Designing a minibinder against a bacterial ThiamineS protein

An arginine stood out on the target, a bacterial ThiamineS protein, its positive charge sitting beside a hydrophobic patch of strands. The design run described here altered a helical, 94-residue minibinder against that surface. None of these binders was made or assayed, so all structures and binding effects are predictions.

Target sequence: MDVLIPTPLHSYTGSPRVQAHGETLSGLLDDLDRQFPGIRFRIVDEQNRMRPNMRCFVNNAAVFDLGLPLKESDEVVIVQALSGG

Starting binder sequence: DNEEFRDDLRYAFDFLDQITELLRRGGGEEMYRRYRRRIRRARRDFRRLRARFLRNGGNVTDDDRADFRRDFRNLTRIYIDIIRELERRRRRRQ

In the starting model, D7 and D8 on the binder's first helix formed salt bridges with that arginine, target R55. Binder Y11 lay across target N53 to R55, F57, V79 and A81, and binder F15 touched target V77 and V79. The binder's third helix ran from target F57 and N60 to L4, P16 and R17. Each round mutated the best design so far and was compared with it. Mutated positions are always the binder's.

Round 1 changed D to R at position 8, and the modelled interaction got much weaker. The aspartate had paired with target R55 and rested against F57, whereas the variant had no reliable pose. Replacing an attraction with two neighbouring positive charges probably explained the loss.

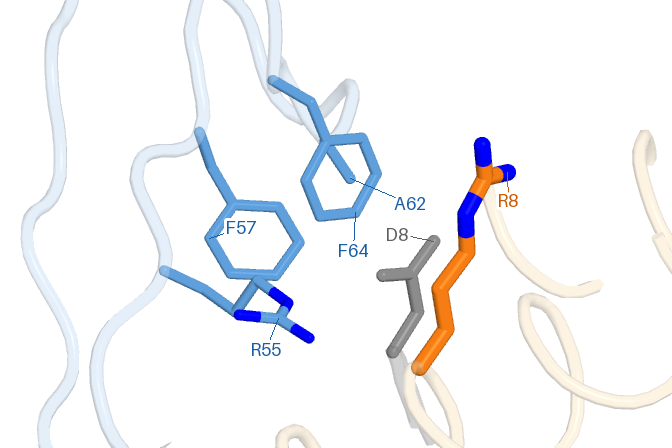
D to R at position 8 near target R55, F57, A62 and F64, with the old side chain gray, the new one orange and target residues blue. These views use one predicted model apiece and draw its polar contacts as dashes; only those that persist from model to model count as bonds in the text.

Round 2 combined Q to G at position 18 with Y to F at position 79. This variant was predicted to bind far worse and could not be placed with confidence. Glycine removed the side chain that had hydrogen-bonded to the backbone of target Q80 and touched L82, and it also tends to destabilize helices. Phenylalanine kept the ring that had met target L4 but lacked the hydroxyl. The two effects could not be separated.

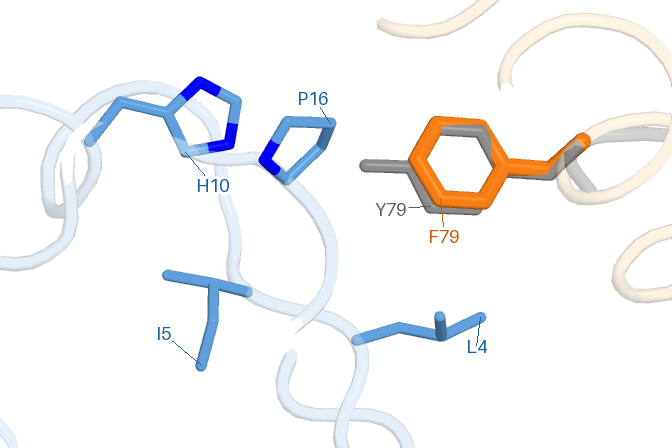
Y to F at position 79, overlaid on the earlier pose, with target L4, I5, H10 and P16.

In round 3, I to L at position 83 and R to D at position 84 together increased predicted affinity. Binder R84 had sat close to the like charge of target R17, and the aspartate formed a salt bridge there instead. The leucine kept the contact with target P16 and also reached R17, while binder D14 picked up target L82. Charge reversal was the likeliest cause, though it was not tested alone. Both mutations were carried forward.

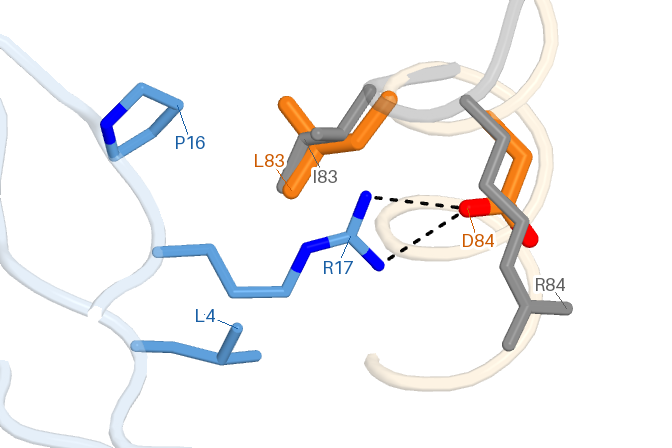
I to L at position 83 and R to D at position 84, with target L4, P16 and R17.

Round 4 made F to Y at position 72 and L to M at position 83. The predicted effect was strongly negative, with no dependable pose. Binder F72 had nestled among target F57, N60 and V77, where an added hydroxyl may have been hard to accommodate. The more flexible methionine, replacing the leucine against target P16 and R17, could also have contributed.

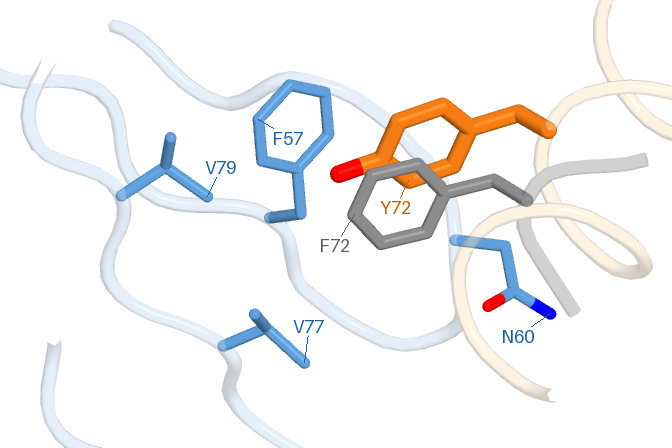
F to Y at position 72, with target F57, N60, V77 and V79.

With E to R at position 4 and R to W at position 25, the round 5 variant was expected to be a weaker binder. Position 4 still touched target F64, and position 25 had no lasting target contact before or after. Binder L83 lost touch with target R17, but the contacts at the mutated sites did not explain the result.

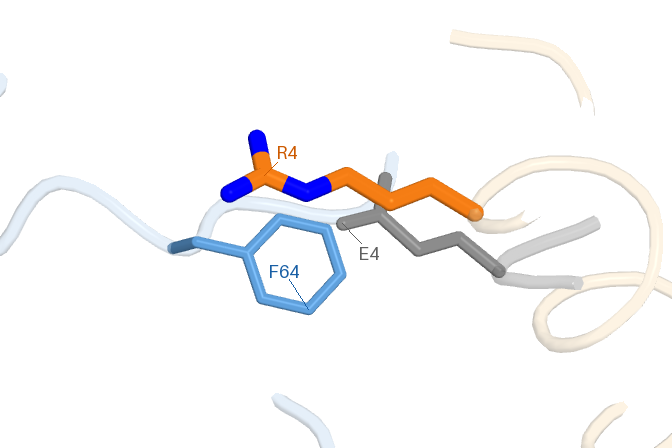
E to R at position 4, with target F64.

Round 6 paired D to Y at position 7 with F to E at position 72, and predicted affinity fell sharply. The binding pose became uncertain. Tyrosine could not supply the charge that had paired with target R55, and glutamate put a charge where a ring had covered target F57 and V77. Either could have been costly.

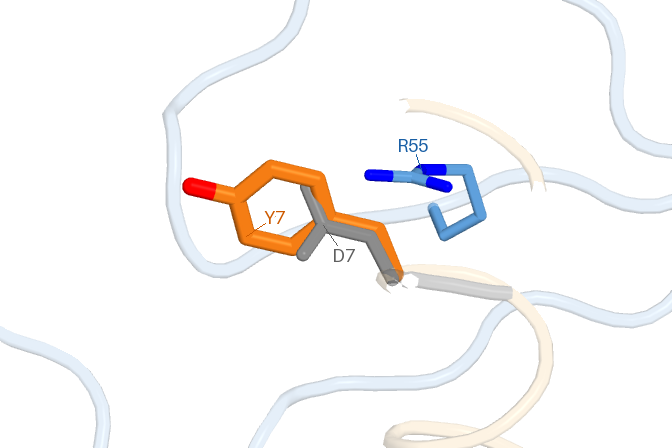
D to Y at position 7, overlaid on the earlier pose, with target R55.

Round 7 changed R to K at position 69 and R to N at position 73. The modelled interaction became much weaker. The lysine still touched target N60 but no longer A61. Position 73 stayed against N60, exchanging a backbone hydrogen bond for one from the asparagine. These modest shifts did not account for so large a drop.

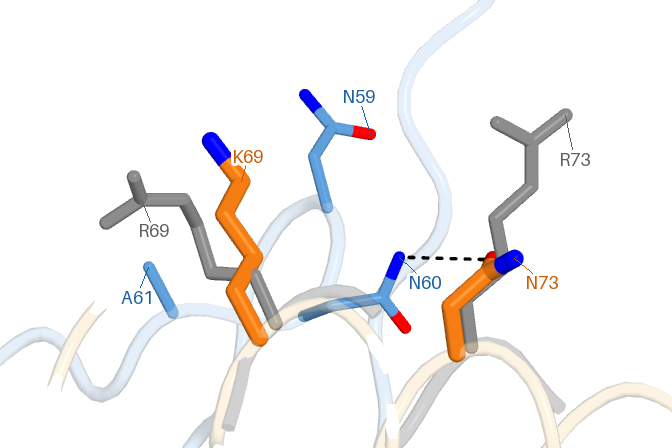
R to K at position 69 and R to N at position 73, with target N59, N60 and A61.

Round 8 introduced R to W at position 69 and I to F at position 80, a pair predicted to bind much worse. No trustworthy pose emerged. Binder R69 had lain along the target loop at N60 and A61, while binder I80 had only grazed target L4 and R17. One or both of the bulky, rigid rings may have fitted poorly.

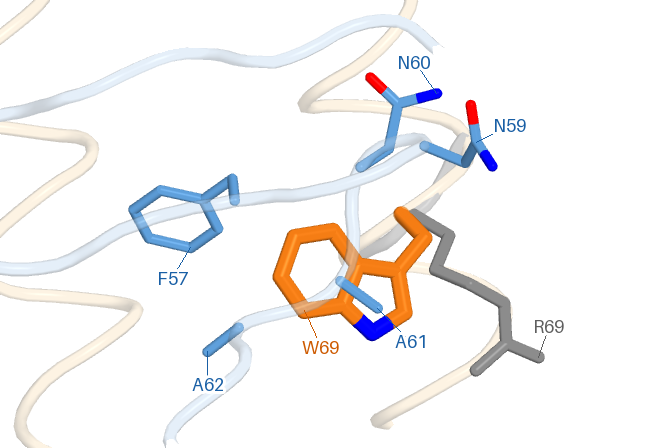
R to W at position 69, overlaid on the earlier pose, with target F57, N59, N60, A61 and A62.

For R to K at position 73 with T to V at position 76, in round 9, the predicted effect was negative. The lysine remained against target N60 without the backbone hydrogen bond. Threonine had brushed target L4, N60 and V77, whereas valine settled on V77 alone. Losing the threonine hydroxyl near the polar N60 may have mattered, but neither mutation was isolated.

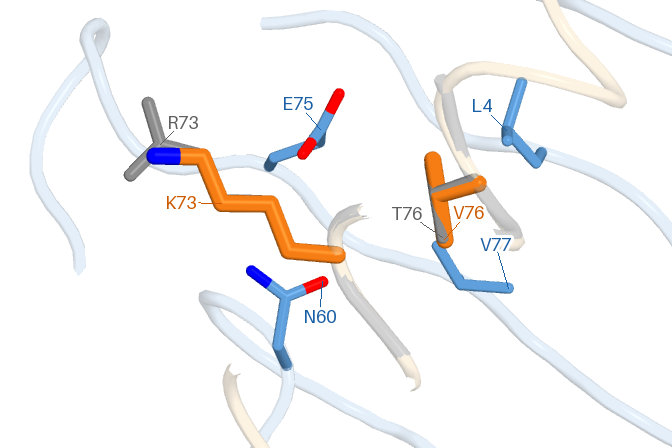
R to K at position 73 and T to V at position 76, with target L4, N60, E75 and V77.

Round 10 changed only D to H at position 7, and predicted affinity decreased. The salt bridge with target R55 gave way to a faint contact, as might be expected for a mostly neutral histidine. Binder R69 also lost target A61, and binder L83 lost target R17. The result suggested that the negative charge at position 7 was useful in itself.

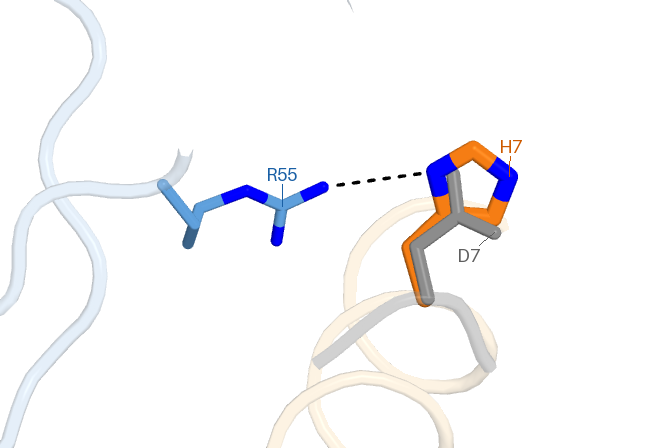
D to H at position 7, with target R55.

Y to N at position 11, in round 11, weakened the modelled interaction. The tyrosine had hydrogen-bonded to the target backbone at P52, N53 and M54 and spread over R55, F57 and V79 to A81. The shorter asparagine kept only V79, so it apparently could neither fill that space nor reach the backbone. A new contact between binder I80 and target L4 did not make up the difference.

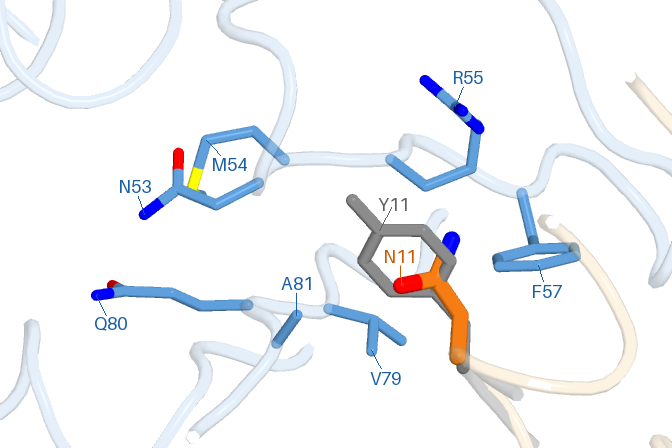
Y to N at position 11, with target N53, M54, R55, F57, V79, Q80 and A81.

Round 12 combined E to N at position 4 with F to Y at position 72, giving what was expected to be a far weaker binder. Its pose was unreliable. The glutamate had leaned on target F64, and the phenylalanine on target F57, N60 and V77. Tyrosine at position 72 had now fared badly with two different partners, which cast suspicion on its hydroxyl without proving the case.

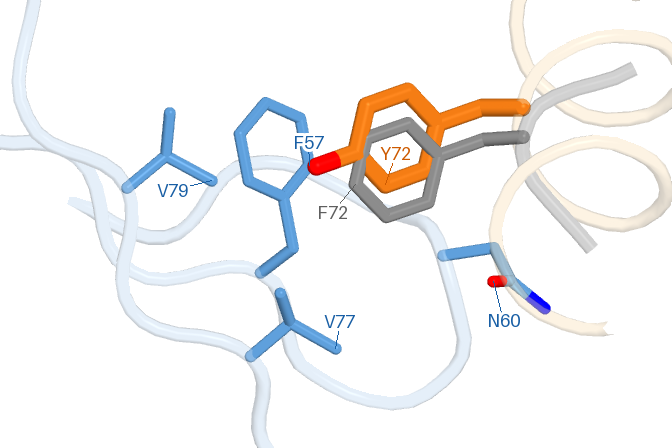
F to Y at position 72, with target F57, N60, V77 and V79.

In round 13, F to I at position 15 alone greatly decreased predicted affinity. The ring had rested on target V77 and V79, and without it the model found no convincing pose. Isoleucine is also hydrophobic, so the ring's reach or flat shape probably mattered.

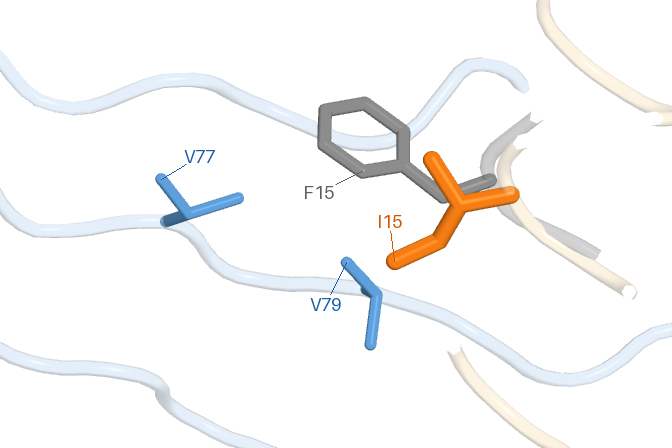
F to I at position 15, with target V77 and V79.

Round 14 made E to D at position 4 and F to S at position 15. The variant was predicted to bind far worse, again with no settled pose. Aspartate shortened the side chain that had met target F64, and the small, polar serine could hardly cover target V77 and V79. Given round 13, losing the ring was probably enough.

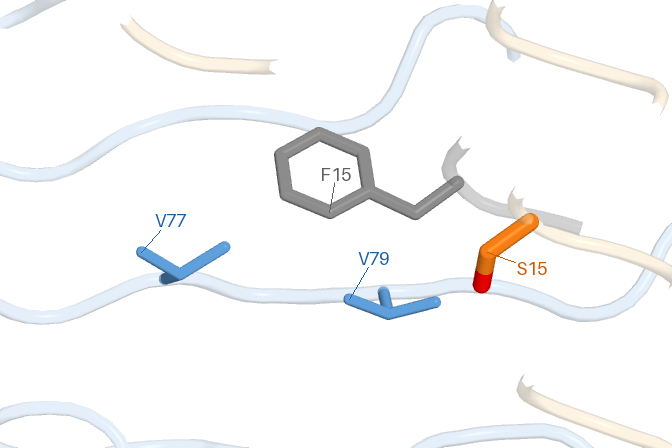
F to S at position 15, with target V77 and V79.

Round 15 changed I to K at position 80, and the modelled interaction got stronger. Isoleucine had made only glancing contact with target L4 and R17. Lysine lay against L4 and formed a salt bridge with target E75, so its long chain and charged tip seemed to suit this mixed surface. The mutation was kept.

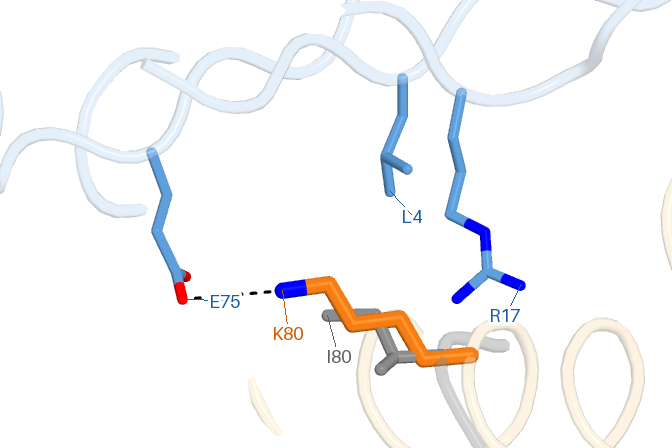
I to K at position 80, with target L4, R17 and E75.

Round 16 brought L to V at position 22 and R to K at position 73, with a strongly positive predicted effect. Binder L22 had made no stable target contact, and the valine just brushed target T7. Position 73 touched target N60 both before and after. These contacts did not explain the gain, and because the same lysine had been part of a predicted loss in round 9, its own contribution remained unclear. Both mutations were kept.

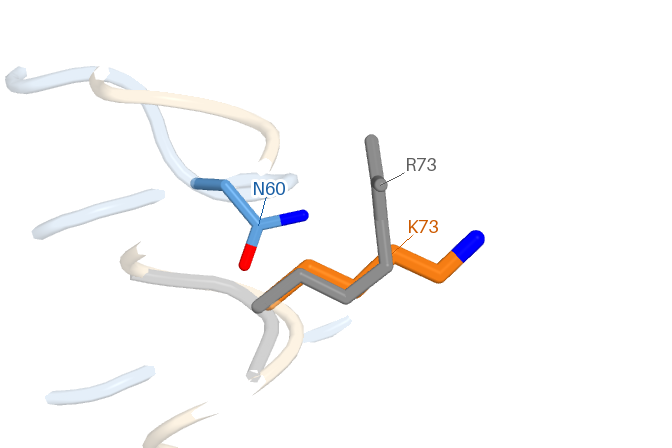
R to K at position 73, with target N60.

The round 16 design was the best overall, with a confidently modelled interface, and was predicted to bind far better than the start. It carried V22, K73, K80, L83 and D84.

Final binder sequence: DNEEFRDDLRYAFDFLDQITEVLRRGGGEEMYRRYRRRIRRARRDFRRLRARFLRNGGNVTDDDRADFRRDFKNLTRIYKDILDELERRRRRRQ

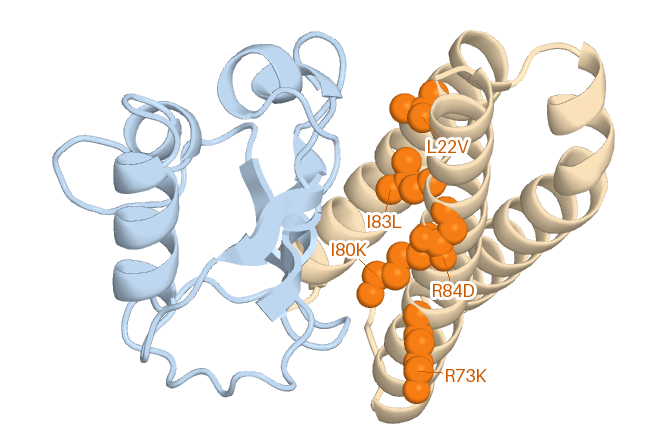
The final complex, with the target pale blue, the binder pale orange and side chains that differ from the start as orange spheres.

The predictions favored an aromatic centre flanked by matching charges. Binder F15 suited target V77 and V79, and binder Y11 supplied both broad packing and hydrogen bonds to the target backbone at P52 to M54. Keeping binder F72 against target F57 and V77, Q18 by the backbone of target Q80, and R69 along target N60 and A61 also looked prudent, though these were only changed in pairs. Around the centre, the models favored aspartates at binder positions 7 and 8 for target R55, lysine at 80 for target E75, and aspartate at 84 for target R17, which binder E87 also paired with in the final model. They argued against positive charges facing either target arginine, smaller side chains at binder positions 11 and 15 and, less certainly, polar groups at 72 or bulky rings at 69 and 80.